# Side-chain swaps in an antibody Fv against a Dialister DUF739 family protein

Target, the DUF739 family protein: MRGKERPKFKYDYLRGFIRENFETLANYASFLGISPSTLNDRLNGNTSFTQDDIYKTANFALDRKLTAAEVDLLFFNF

Starting Fv: VH: QVQLVQSGAEVKKPGASVKVSCKASGYTFTKDNIHWVRQAPGQGLEWMGYINPQYGVTEYNQKFKDRVTMTRDTSTSTVYMELSSLRSEDTAVYYCARDLIKLRAIDYWGQGTLVTVSS VL: DVVMTQSPLSLPVTLGQPASISCRSSQSVLGSFGSNFLHWFQQRPGQSPRRLIYKASKRFSGVPDRFSGSGSGTDFTLKISRVEAEDVGVYYCSQSLHIPRTFGGGTKVEIK

The site centred on a largely helical stretch of the target from F17 to P36, with D63 and R64 alongside. It mixed acidic side chains (E20, E23, D63), neutral polar ones (T24, N27, S30) and nonpolar surface (F17, F22, A26, P36).

All structures and binding outcomes here were predicted by computation, and none came from an assay. Binder residues carry VH or VL, and all others belong to the target. Numbering runs sequentially along each chain.

## The loops around E20, E23 and S30

Candidate 1, VL G31Y/R101H, came out far behind the starting design in the prediction. VL G31 had grazed E20, and VL R101 had formed a salt bridge with E23. The variant could not be placed reliably, so crowding by tyrosine and loss of the positive charge remained only possible causes.

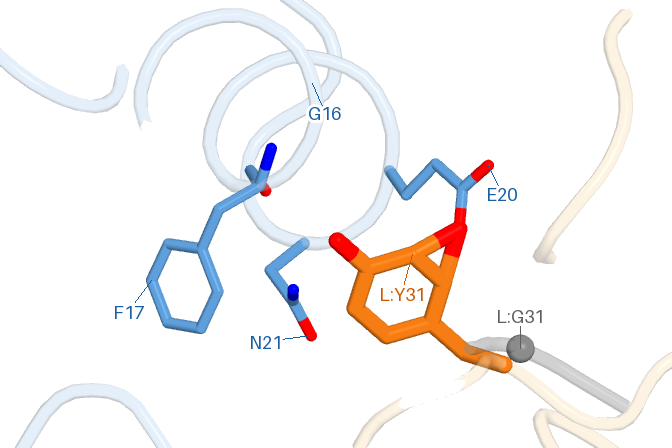
VL G31Y near target G16, F17, E20 and N21, with the old side chain gray, the new one orange and target residues blue. Dashes in these pictures mark polar contacts in a single prediction; the text counts only contacts that most of the models share.

Candidate 2 combined VH Y50W/Q54S/Y55F with VL L97T, and predicted binding was greatly reduced. The original VH side chains had hydrogen-bonded to T24, N27, S30 and the I34 backbone, while VL L97 rested against E20. Phenylalanine lacks the hydroxyl needed for the I34 bond, but no dependable complex emerged to show what mattered.

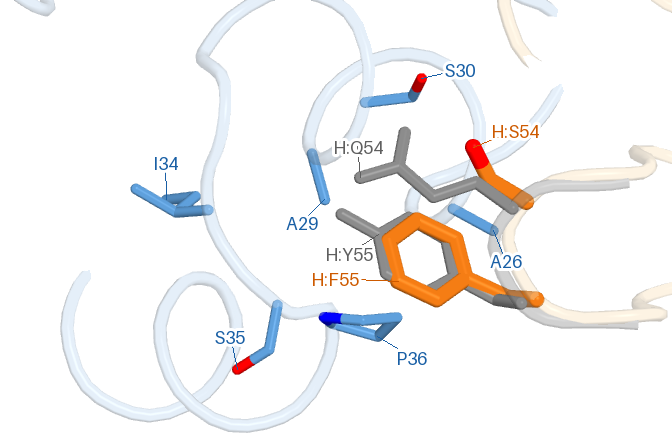
VH Q54S/Y55F beside target A29, S30, I34 and P36.

Candidate 3, VH D99Y/R104S with VL G31K/F33H, also fell far behind in the prediction. It removed the VH R104 side chain, which had paired with E23 and bonded to the R19 and E20 backbone. It also put a more polar ring where VL F33 had met F17. Its binding geometry was too uncertain to interpret.

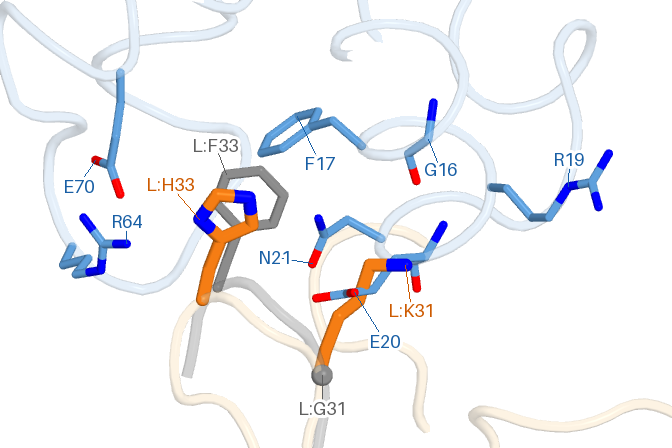
VL G31K/F33H laid onto the earlier design's pose, near target F17, E20 and R64.

## CDR-H3 and CDR-L1 near F60 to L74

Candidate 4 carried VH K102R alone, and predicted binding improved. The lysine had only skimmed the target, whereas arginine lay against F31, F60 and A61 and hydrogen-bonded to the F60 and L62 backbone. Its broad guanidinium group probably suited those backbone carbonyls. Although VH Y50 lost its bond to T24, this became the best design so far.

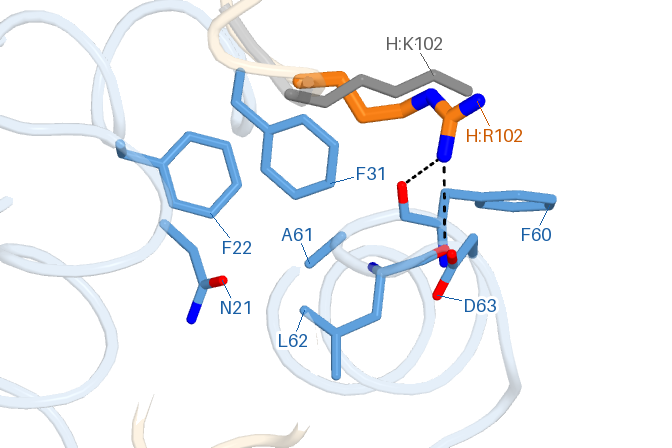
VH K102R beside target F31, F60, A61 and L62.

Candidate 5 added VH D99R and VL G31L/F33G/R101K to that design, with a large reduction in predicted binding. Glycine removed the ring that had contacted F17 and L74, and lysine altered the salt-bridge partner of E23. Either might have hurt, but the modelled placement was unreliable.

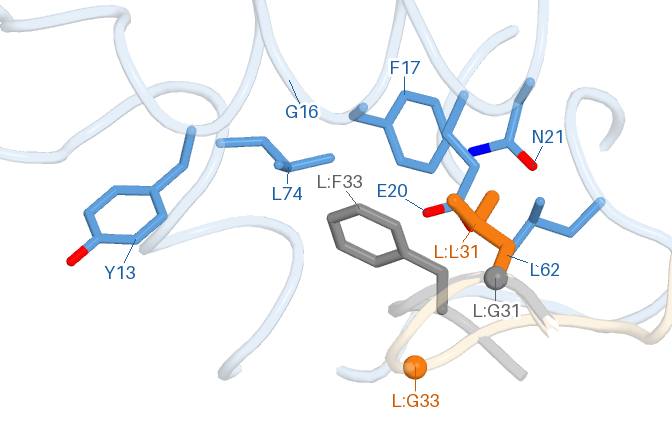
VL G31L/F33G laid onto the earlier design's pose, near target F17, E20 and L74.

## Around N27, E20 and P36

With VH Y50T, candidate 6 came out ahead in the prediction and was carried forward. Tyrosine had touched E23 and bonded to N27, while threonine made no lasting contact. Elsewhere, VH E59 gained a salt bridge with R19, VH N52 met A26 and VL F33 met L62, though VH R102 lost packing. The smaller residue may have let its neighbours settle more favorably.

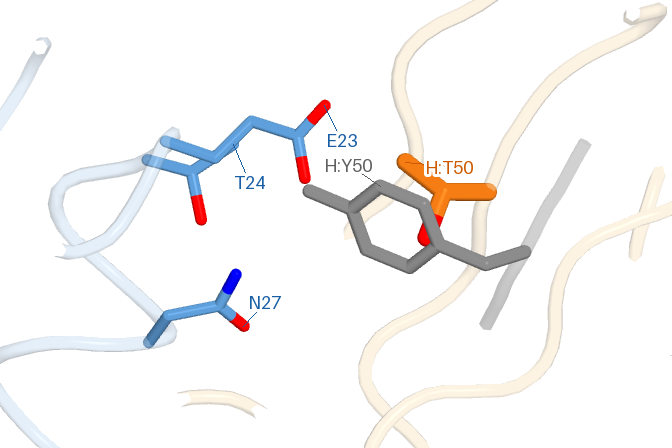
VH Y50T near target E23, T24 and N27.

Candidate 7, VH N33S/T58A with VL S32M/I99S, improved predicted binding and became the best design so far. VH S33 gave up a hydrogen bond to N27, and VL M32 retained the backbone bond to E20. The other swapped positions had little or no contact. VH N52 gained a bond to the A26 backbone as VH R102 lost its bond to L62, so the contacts did not clearly explain the gain.

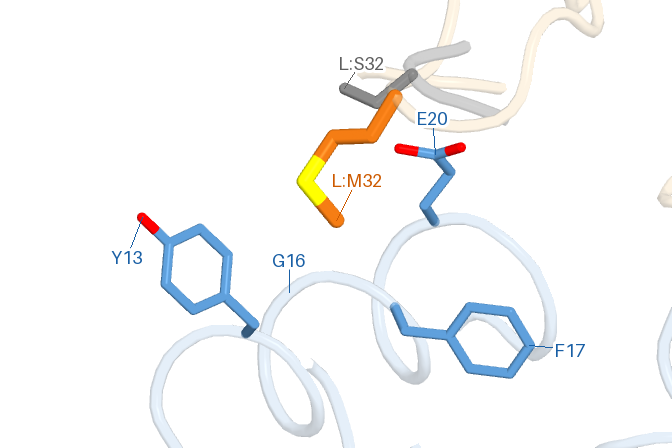
VL S32M beside target Y13, G16, F17 and E20.

In candidate 8, VH Y55D sharply reduced predicted binding. Tyrosine had covered A29, S30, S35 and P36 and bonded to the I34 backbone. Aspartate kept only the P36 contact, and VH Q54 lost its bond to S30. A short, charged side chain seemed a poor match for this uncharged patch.

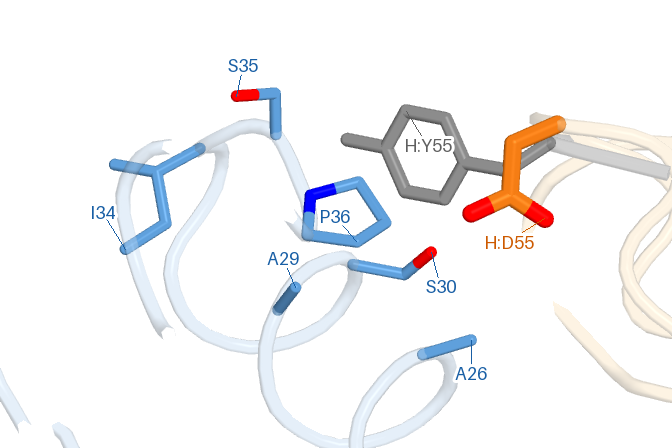
VH Y55D beside target A29, S30, I34, S35 and P36.

## Around F22, E23 and A61

Candidate 9, VH R104A/I106F, moved ahead in the prediction, and both swaps were kept. Alanine surrendered the E23 salt bridge and the bonds to the R19 and E20 backbone, while VH position 106 had no stable contact before or after. New packing joined VH R102 to A61 and VL M32 to E20, and VL F33 traded L62 for L66. A better overall fit may have outweighed the lost polar contacts.

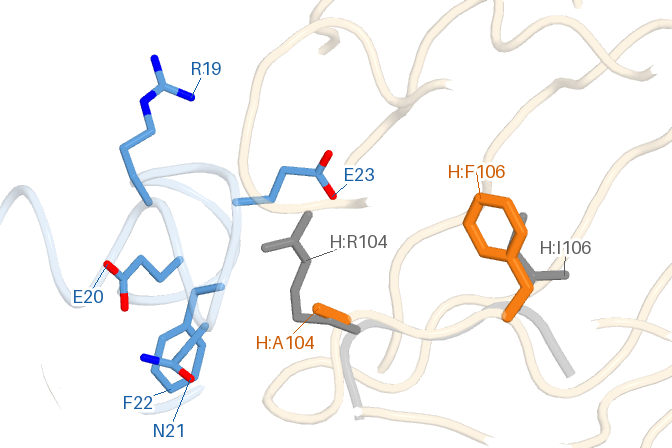
VH R104A/I106F with target R19, E20, N21, F22 and E23.

Candidate 10, VH I101N, left predicted binding essentially unchanged and was not adopted. Asparagine still lay against F22 but lost the N27 contact, and VH R102 slipped off A61. The position appeared to tolerate a polar side chain of similar size.

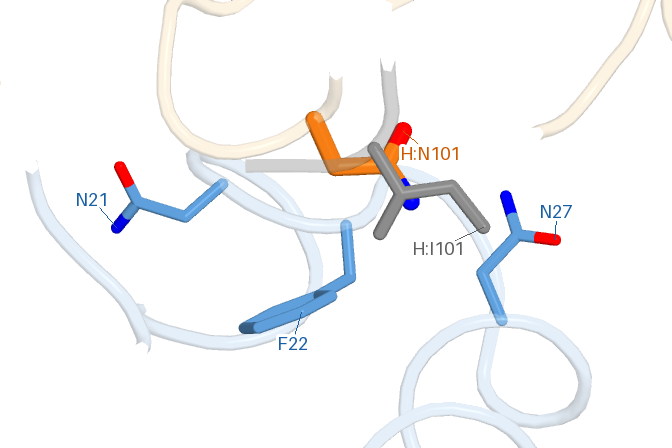
VH I101N beside target N21, F22 and N27.

For candidate 11, VH R102T/L103N with VL K58R/R101N, predicted binding was reduced. VH T102 still touched A61 but lacked arginine's bond to the L62 backbone, which had come and gone in earlier models. VL N101 replaced the E23 salt bridge with a hydrogen bond, while VL R58 preserved the pairing with D63. Removing the arginines was a plausible cause, though neither swap was isolated.

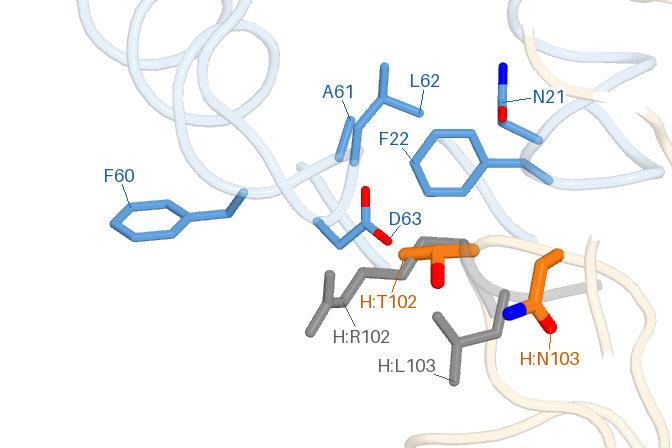
VH R102T/L103N near target N21, A61, L62 and D63.

Candidate 12, VH T50H/D99M/L100D/I101N, came out ahead in the prediction and became the best design so far. VH H50 reached E23 and bonded to N27, and VH M99 removed a negative charge beside E23. VH D100 made no stable contact, and VH N101 stayed on F22. VH H35 also gained a bond to E23, and VL K55 a salt bridge with D63. Relief of repulsion and the histidine contacts were likely contributors, since VH I101N alone had been neutral.

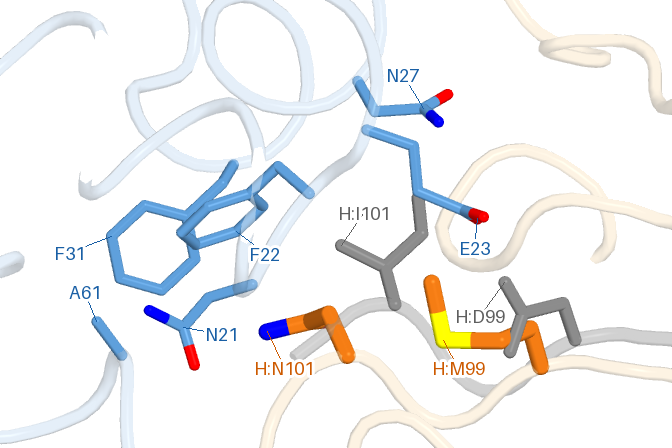
VH D99M/I101N near target N21, F22, E23 and N27.

## The CDR-H2 face and the D63 edge

Candidate 13, VH H50A/Y55L, had much lower predicted binding. Alanine lost the contacts with E23 and N27. Leucine touched A26 and P36 but could not bond to the I34 backbone, and VH N52 lost its bonds to A26 and S30. Together, the swaps appeared to loosen much of CDR-H2.

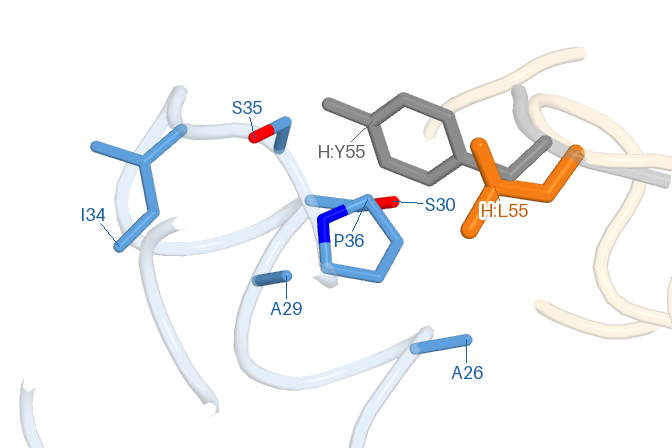
VH Y55L beside target A26, S30, I34 and P36.

VL F37W/Y54R put candidate 14 behind in the prediction. Tryptophan covered E20 and N21 as phenylalanine had, and the framework arginine added a salt bridge with D63. These local contacts did not explain the decline, although VH H50 lost its bond to N27.

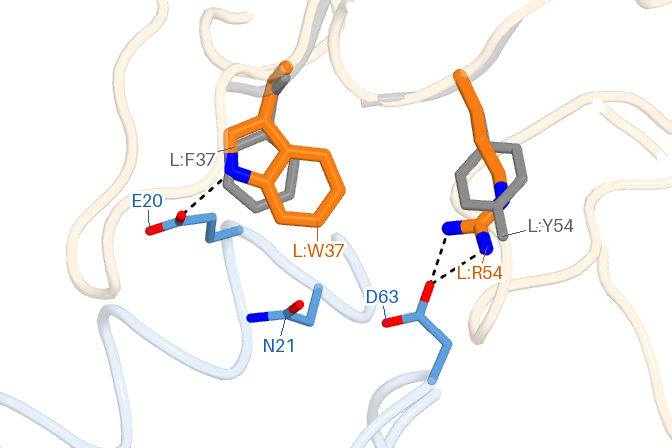
VL F37W/Y54R beside target E20, N21 and D63.

Candidate 15 joined VH T30V/E59D/R102D to VL F37Y, and predicted binding dropped steeply. The shorter VH D59 lost the R19 salt bridge. VH D102 lost the packing against L62 and brought a negative charge near D63, which was probably unfavorable. New hydrogen bonds from VL Y37 to E20 and N21 did not rescue the combination.

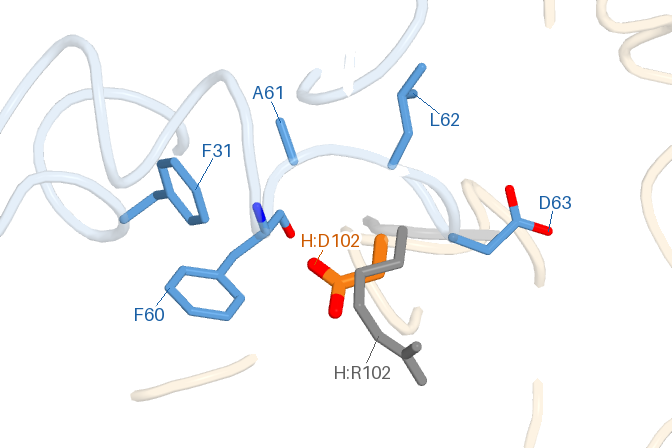
VH R102D near target F60, A61, L62 and D63.

Candidate 16, VH R102Q/L103D with VL K55S/L97F, trailed by a wide margin in the prediction. The Fv shifted on the target, and none of the new side chains held a contact. The old contacts with L62, D63 and E20 disappeared, as did those of VH H35 and VH H50 around E23 and N27. Making the binder more negative near D63 may have contributed.

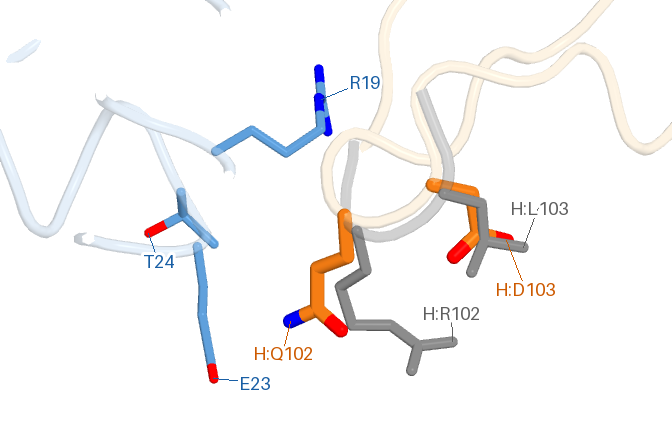
VH R102Q/L103D, with the old binder laid onto the new pose and target R19, E23 and T24 drawn.

Candidate 17, VH T30L/H50Y, reduced predicted binding. VH L30 lost a marginal contact with S30, and tyrosine engaged T24 in place of E23 and N27. The VH E59 salt bridge with R19 and the VH N52 bond to A26 were lost. That bridge had appeared when candidate 6 removed the same tyrosine, suggesting that the large ring disturbed its neighbours.

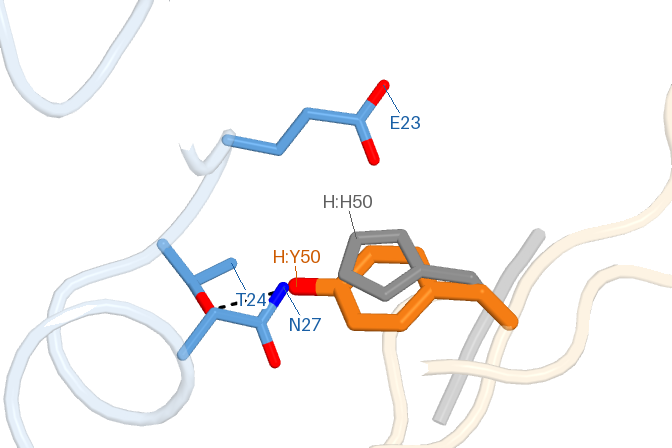
VH H50Y beside target E23, T24 and N27.

## The whole interface

Candidate 12 was the best design overall, with predicted binding far above the start. It carried VH N33S/Y50H/T58A/D99M/L100D/I101N/K102R/R104A/I106F and VL S32M/I99S.

Its sequence: VH: QVQLVQSGAEVKKPGASVKVSCKASGYTFTKDSIHWVRQAPGQGLEWMGHINPQYGVAEYNQKFKDRVTMTRDTSTSTVYMELSSLRSEDTAVYYCARMDNRLAAFDYWGQGTLVTVSS VL: DVVMTQSPLSLPVTLGQPASISCRSSQSVLGMFGSNFLHWFQQRPGQSPRRLIYKASKRFSGVPDRFSGSGSGTDFTLKISRVEAEDVGVYYCSQSLHSPRTFGGGTKVEIK

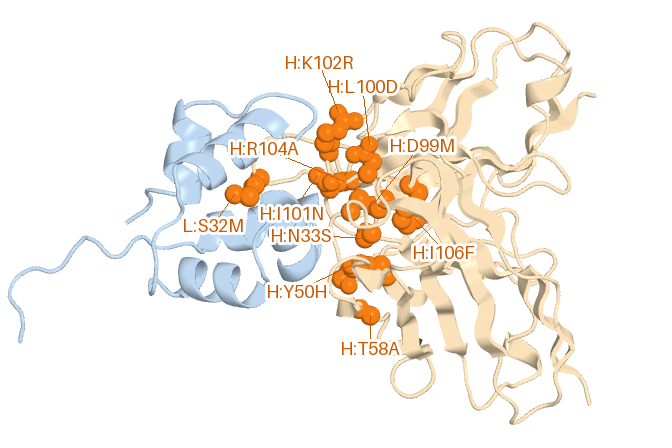
The whole final complex, with the target pale blue, the binder pale orange and side chains that differ from the start as orange spheres.

The predictions most clearly favored tyrosine at VH 55, covering A29, S30 and P36 while bonding to the I34 backbone, and arginine at VH 102, reaching toward L62. Single swaps supported both. At VH 50, threonine outperformed tyrosine, and histidine served in the best combination. Nearby, VH N52 and VH Q54 supplied amides for hydrogen bonds along the A26 to S30 stretch, and VH E59 paired with R19.

Evidence elsewhere came mostly from grouped swaps. The favored design met E23 with VL R101, VH H35 and a neutral residue at VH 99, and met D63 with VL K55 and VL K58. Hydrophobic VL M32 and VL F33 covered the patch around Y13, F17 and L74, while VL F37 and VL L97 lay against E20.

The predictions argued against replacing VH Y55 or placing a large ring at VH 50. Less directly, they disfavored removing VL F33 or VL R101 and putting acids at VH 102 or VH 103. Salt bridges alone were a poor guide: one candidate improved in the prediction while losing a bridge to E23, and another fell behind while adding one to D63.